Designing a minibinder for an Amycolatopsis carrier protein

The target is a carrier domain-containing protein from Amycolatopsis: MGQNPSMAADGSEYVDEIKALVCETFDVDPDTIDENTPFAEMGVDSRRRVRLLATVEVEFGIDIDLDELDRLVDIRGAATVLAEAVESGAKPRKRGLPGFLRRNRLS

The starting binder has 86 residues: GNPSLYEYEVDVYSPEGGRVPRRIGTAILPNPDEKAPVTIRTDDGRIITLDRDYRRKRKDNVVKLTQEVDGKTDTFYLVLIRELPQ

Backbone model:
């Protein structure tokens, strides 16, 4: 029947994972920030923002349009961009290694 | 001129077996109309050449190059350092 495509693009389900990636990538204590802390206050310059985009693409196996860089300004923005990319059918790039945990075991 | 038509010296970032892409070296990014190969000189002395069939997208000072090699997609993230004289 009609699904409600209406919206899963709010990013809430990705916030915790994005926070972990951001704190690991930029060596930030997670107790000092939240999802609305601007990356600029965390010392994130444009090169680090590129690294963040790339890290998210690799971790989630997805292609994010570079036009979205302007929205990668805090964890919420990054999570929202990721959610929108997933909803729009951005193509996964993962090719599993043999024996990767893909529960359905490929031959 | 038109910035999208210039050659650029770039920093190159790529995953090196880890989750977080790292700067691996530099390259000269050719004018997009030239459809020329891109040769990356890595900081550890390797040479990586992207054939002219890569895909290219630019936003501001960032370029993403994507190429399928041997059934795998390689992605390189480039940050423009300086425009080169034509």
């Amino acid at each position: 029947m009609g699904q409600n495509p209406s919206m899963a693009a709010d990013g809430s389900e990705y916030v915790d994972e994005i926070k972990a990636l951001v704190c690991e990538t930029f060596d930030v204590d997670p107790d000092t920030i939240d999802e609305n802390t601007p990356f600029a206050e965390m010392g994130v310059d444009s090169r680090r923002r590129v690294r963040l985009l790339a890290t998210v693409e690799v971790e989630f196996g997805i292609d994010i349009d570079l036009d979205e860089l302007d929205r990668l300004v805090d964890i919420r923005g990054a999570a929202t961009v990721l959610a929108e990319a997933v909803e729009s059918g951005a193509k996964p790039r993962k090719r599993g290694l043999p024996g990767f945990l893909r529960r359905n075991r490929l031959s | 001129g038109n910035p999208s038509l210039y050659e650029y010296e770039v920093d190159v970032y790529s995953p090196e077996g880890g989750r977080v892409p790292r700067r691996i070296g530099t390259a000269i990014l050719p004018n997009p109309d030239e459809k020329a190969p891109v040769t990356i000189r890595t900081d550890d002395g390797r040479i990586i050449t992207l054939d002219r069939d890569y895909r290219r997208k630019r936003k501001d000072n960032v370029v993403k190059l994507t190429q399928e090699v041997d059934g795998k997609t390689d992605t390189f993230y480039l940050v423009l350092i300086r425009e080169l004289p034509q």

The binder's strands lie against a largely helical site. The target offers a nonpolar patch (V50, A54, L66, L69), flanked by positive R47 and R51 and by acidic E57, D63, D65, D67 and D70. All structures and effects on binding here come from computation, not experiment.

Each candidate mutates the running best, initially the starting binder, and is compared with it. Residues belong to the binder unless marked as the target's.

Q: What happens with K57->R in strand 5 and K64->E in strand 6?

A: The pair is computed to be strongly unfavorable, and the candidate cannot be placed reliably. K57 forms salt bridges with target D65 and D67, and K64 with target E57 and D63. Arginine keeps its positive charge, but glutamate would face like charges, making it the likelier culprit.

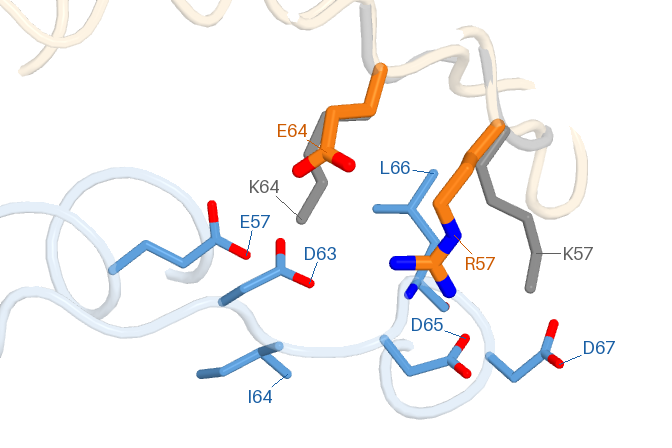
K64->E and K57->R near target E57, D63, D65 and D67, with old side chains gray, new ones orange and target residues blue. Dashes in these pictures mark polar contacts in a single prediction; the discussion ignores those that don't recur across predictions.

Q: How about P21->R in strand 2 with Y77->E in strand 7?

A: This is computed to be very unfavorable, with no dependable binding geometry. Y77 rests against target V50 and A54 and hydrogen-bonds to target E57, so glutamate would trade a ring for probable repulsion. Arginine at 21 would bring positive charge near target R51.

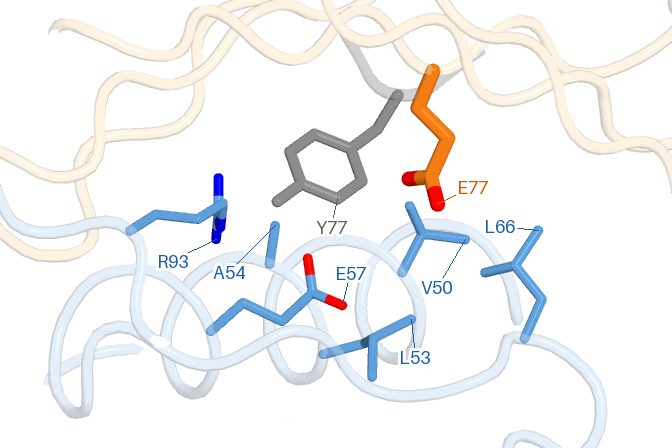
Y77->E with target V50, L53, A54 and E57.

Q: What do Y13->W and P15->E in strand 1 do alongside K59->E in strand 5?

A: Together they are computed to be unfavorable, leaving the placement uncertain. Y13 leans on target R51, P15 grazes target V58, and K59 pairs with target D70. Reversing that lysine's charge beside target D67 and D70 plausibly hurts, though the other mutations may contribute.

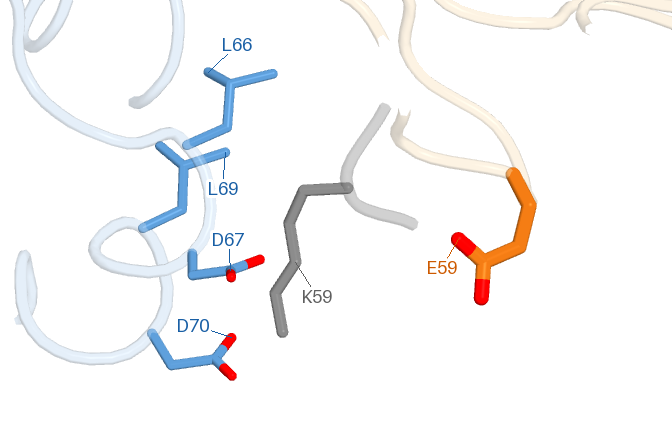
K59->E with target L66, D67, L69 and D70.

Q: What about Y13->F with the loop mutation D60->G?

A: The computed effect is neutral, so neither is kept. Without its hydroxyl, the ring moves from target R51 to nonpolar target A54 and V58. Glycine removes a negative charge near target D70, yet the pair brings no net gain.

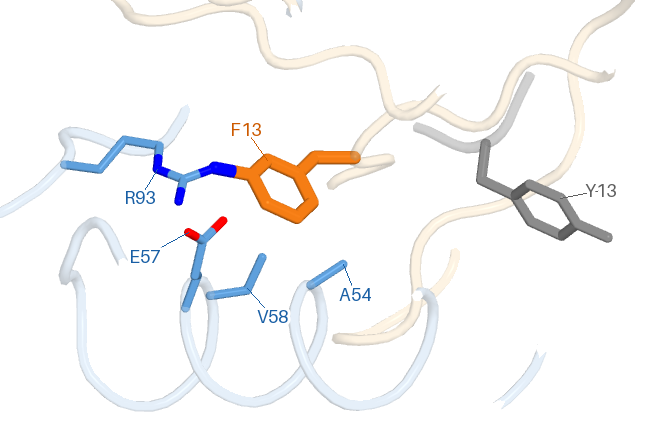
Y13->F with target A54, E57 and V58.

Q: How does the binder take K64->H and Y77->H?

A: The result is computed to be strongly unfavorable, and no trustworthy complex emerges. Both original residues engage target E57. Histidine is shorter and mostly uncharged, so it probably replaces neither the lysine's salt bridges nor the tyrosine's broad contact.

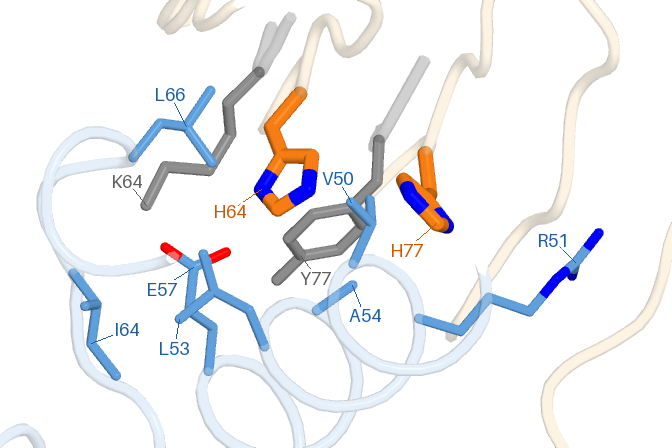
K64->H and Y77->H with target V50, A54, E57 and L66.

Q: What follows from K57->M and K59->Y, both in strand 5?

A: A large unfavorable change is computed, with the binder's position unresolved. The new side chains could still cover target L66, as the lysines do, but cannot form salt bridges with target D65, D67 and D70. Charge appears to matter along this edge.

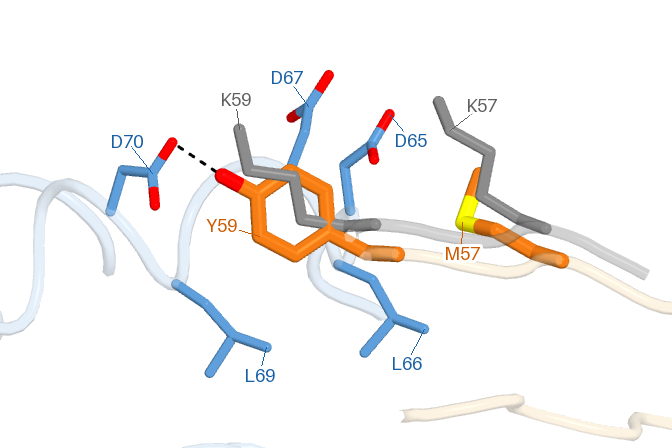
K59->Y and K57->M with target D65, L66, D67 and D70.

Q: And V62->T and K64->L in strand 6, plus T73->E in strand 7?

A: This set is computed to be highly unfavorable and gives no reliable arrangement. Threonine puts a hydroxyl where V62 meets target V50, L66 and L69, while leucine removes the charge facing target E57 and D63. Either could be costly. T73 only brushes target R93.

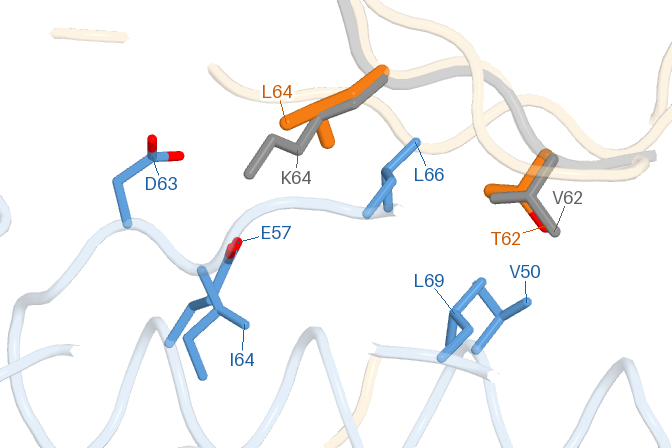
K64->L and V62->T with target V50, E57, D63, L66 and L69.

Q: What comes of K64->P with V79->A in strand 7?

A: They are computed to be strongly unfavorable, and the model cannot settle on a complex. Proline may distort the strand, and it can reproduce neither K64's salt bridges nor its hydrogen bond to the backbone of target I64. Alanine shortens a side chain that rests against target R47.

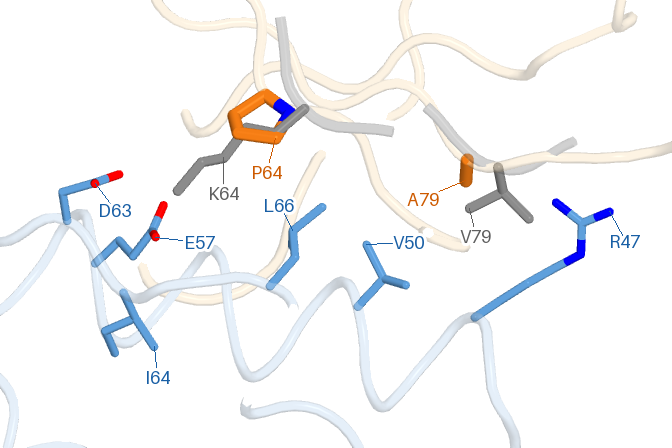
K64->P and V79->A with target R47, E57, D63 and I64.

Q: How do R22->E in strand 2 and R56->M in strand 5 fare?

A: The pair is computed to be favorable and becomes the running best. Neither arginine had a lasting contact, and M56 has none, but E22 lightly reaches target R47 and R51. An acid should suit those positive neighbors, although its effect is not isolated. The binder also moves, with Y13 replacing P21 against target A54.

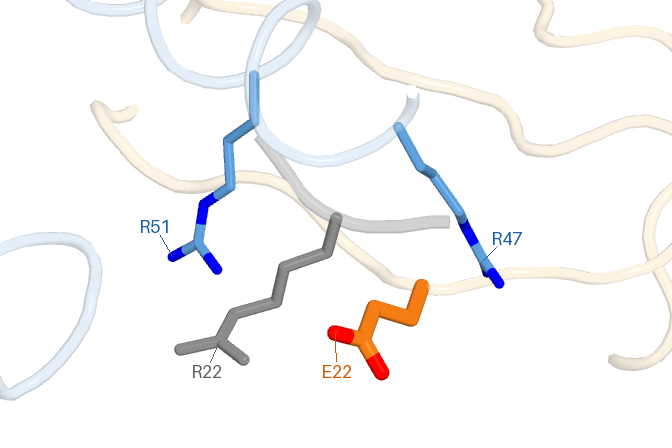
R22->E with target R47 and R51.

Q: What happens with Y13->F and P15->A, together with V63->W in strand 6?

A: This combination is computed to be favorable, and all three carry forward. A15 gains a nonpolar contact with target V58, F13 leaves target A54 to graze target R51, and W63 just reaches target L66. P21 now lies against target A54, T55 and V58. A snugger fit along that helix may explain the gain, but no single mutation can claim it.

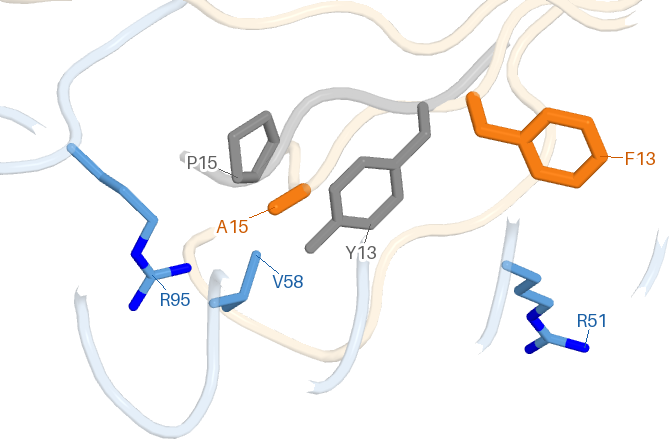
Y13->F and P15->A with target R51 and V58.

Q: What about G18->S in a loop and V69->A in strand 6?

A: The change is computed to be neutral and is not kept. The binder moves and position 18 loses a faint touch on target R95, while position 69 has no lasting contact either way. Little seems to depend on these side chains.

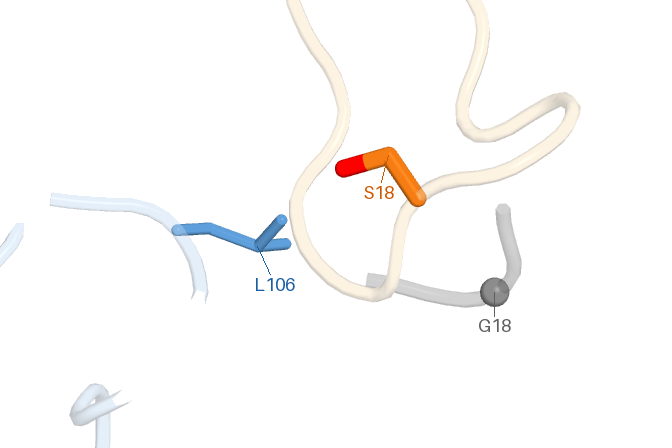
G18->S with target L106.

Q: How does E16->D in strand 1 work with K72->R in strand 7?

A: Although both preserve charge, they are computed to be unfavorable. Position 16 stays off the target, and R72 loses the lysine's contact with target G96. As the binder resettles, R19 pairs with target E59 but P21 leaves target V58. The lost packing may outweigh the new salt bridge.

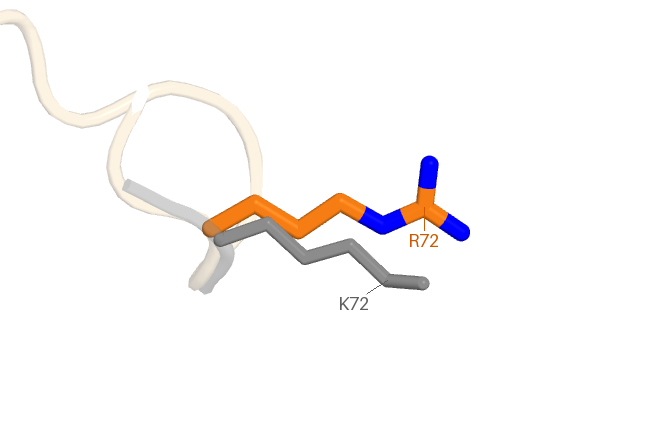
A close-up of K72->R.

Q: What is the effect of K64->R with F76->Q in strand 7?

A: It is computed to be strongly unfavorable, with no credible placement. Arginine keeps the charge, but its broader tip may not fit where lysine meets target E57, D63 and I64. Alternatively, F76, which makes no sustained target contact, may support the binder's fold.

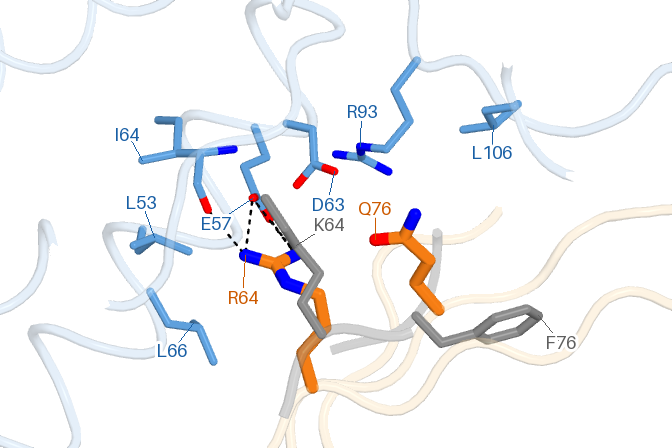
K64->R and F76->Q with target E57, D63, I64 and L66.

Q: What do P21->V and the loop mutation K35->R bring?

A: They are computed to be strongly favorable, giving a new running best. Neither new residue holds a target contact, and position 21 gives up target A54, T55 and V58. Instead, V20 meets target A54 and makes a backbone hydrogen bond to target R51. F13 reaches target V50, while V62 leaves target L69. Removing proline may let strand 2 settle differently, though K35->R could contribute.

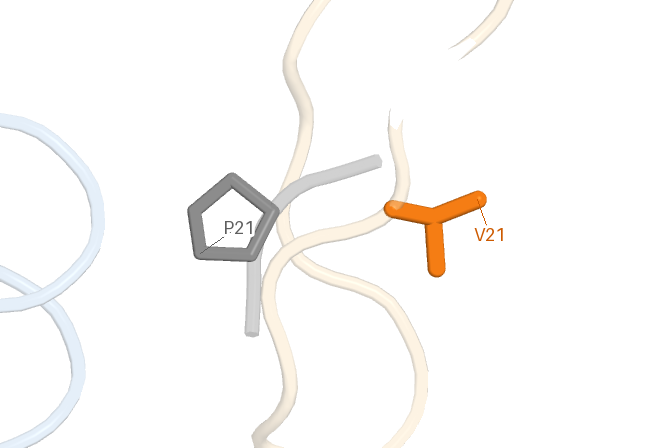
A close-up of P21->V.

Q: How about R55->Y in strand 5 with V62->P?

A: The computed outcome is very unfavorable. Position 55 stays off the target, and P62 touches target L69 as well as V50 and L66. But V20 loses its hydrogen bond to target R51, and salt bridges break between E22 and target R47 and between K57 and target D65. Proline may bend strand 6 enough to displace these partners.

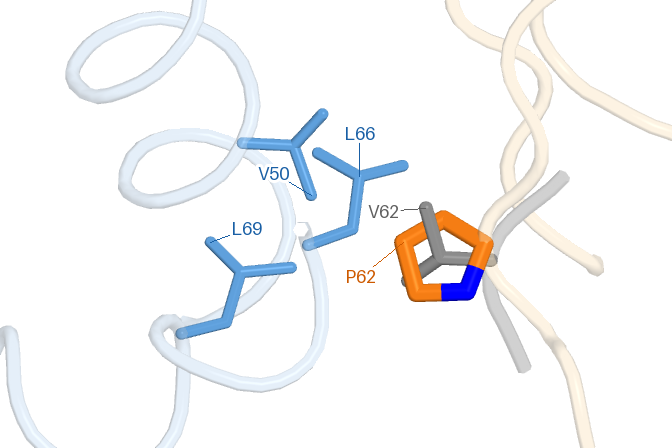
V62->P with target V50, L66 and L69.

Q: What happens with L50->A in strand 4 and D70->L in a binder loop?

A: This candidate is computed to be strongly unfavorable. Neither position holds a target contact before or after, so the cause is unclear. The binder moves, parting F13 from target V50 and V20 from target R51 and A54. New contacts by A15, R19 and V21 apparently do not compensate.

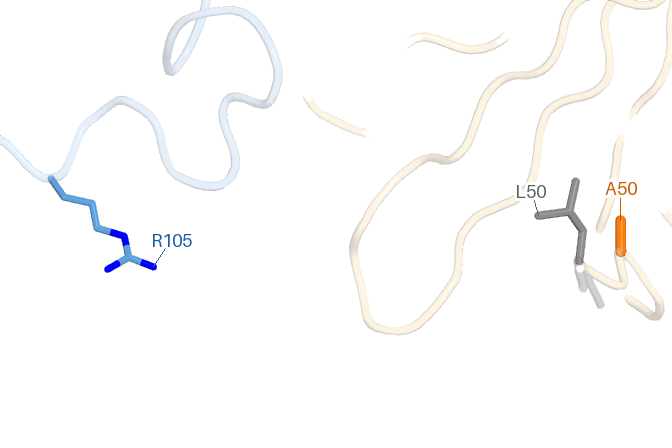
L50->A with target R105.

Q: And V62->S with K72->Q and F76->E?

A: The trio is computed to be highly unfavorable, and its placement is unreliable. Serine is small and polar where valine covers target V50 and L66. K72 only skims target P98, while a charge replacing F76 might unsettle the fold. These effects cannot be separated.

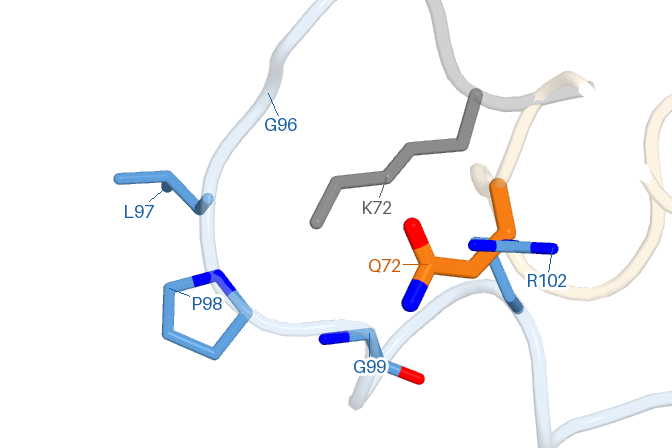
K72->Q with target G96, P98 and R102.

Q: What comes of R58->I in strand 5 and E68->D in strand 6?

A: An unfavorable effect is computed. Position 58 still grazes target L66 and position 68 stays clear, so local contacts offer no explanation. A15, V21 and L80 gain contacts as the binder moves, but F13 again loses target V50, and V20 loses target R51 and A54.

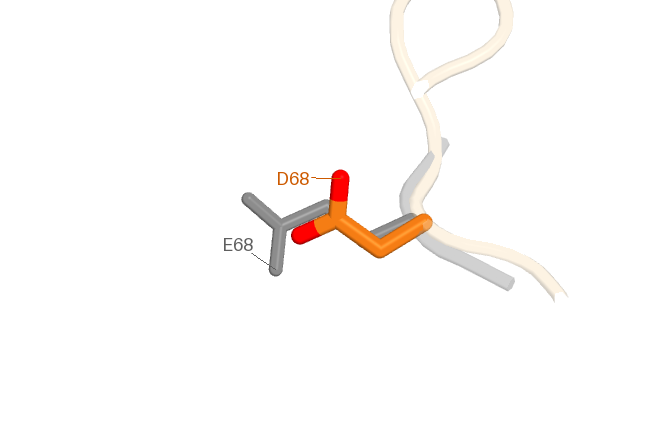
A close-up of E68->D.

Q: How do D60->E and E68->A fare?

A: They are computed to make no real difference, and the running best stands. Despite some movement, E60 keeps a negative charge near target D70, and position 68 remains away from the interface.

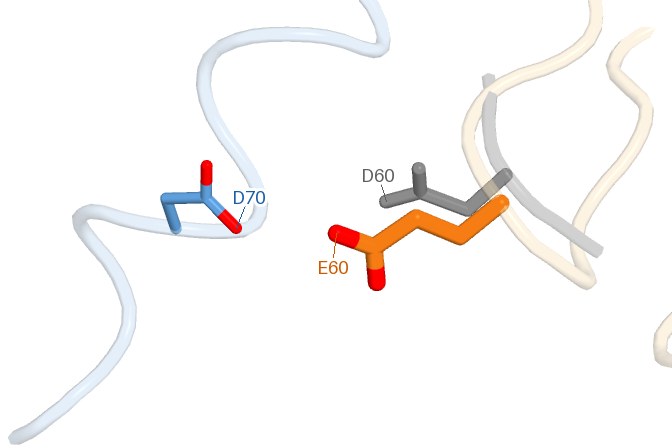
D60->E with target D70.

The overall best carries Y13->F, P15->A, P21->V, R22->E, K35->R, R56->M and V63->W. It is computed to be far more favorable than the start, with a confidently predicted interface: GNPSLYEYEVDVFSAEGGRVVERIGTAILPNPDERAPVTIRTDDGRIITLDRDYRMKRKDNVWKLTQEVDGKTDTFYLVLIRELPQ

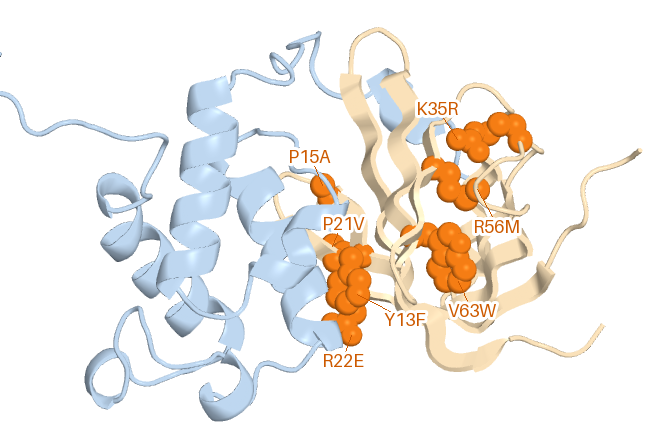
The final complex, with the target pale blue, the binder pale orange and the mutated side chains as orange spheres.

What does this target want? The predictions favor a nonpolar center, with F13, V62, Y77 and V79 around target V50, and V62 and Y77 also covering target L66. Y77 adds a hydrogen bond to target E57. Beside them, V20 lies against target A54, T55 and V58 and hydrogen-bonds through its backbone to target R51, an arrangement that appears when valine replaces proline at 21.

Around that center, the predictions favor complementary charges: D11 facing target R47, E22 facing target R47 and R51, and lysines along the acidic edge. K57 pairs with target D65 and D67, K59 with target D70, and K64 with target E57 and D63.

They argue against removing or reversing those positive charges, putting polar residues or proline at 62, and replacing Y77. Every candidate that alters K64 is computed to be strongly unfavorable, even with arginine. Since mutations always come in groups, these are inferences about individual positions. Even residues away from the interface call for care, because changing them can accompany the loss of modelled contacts elsewhere.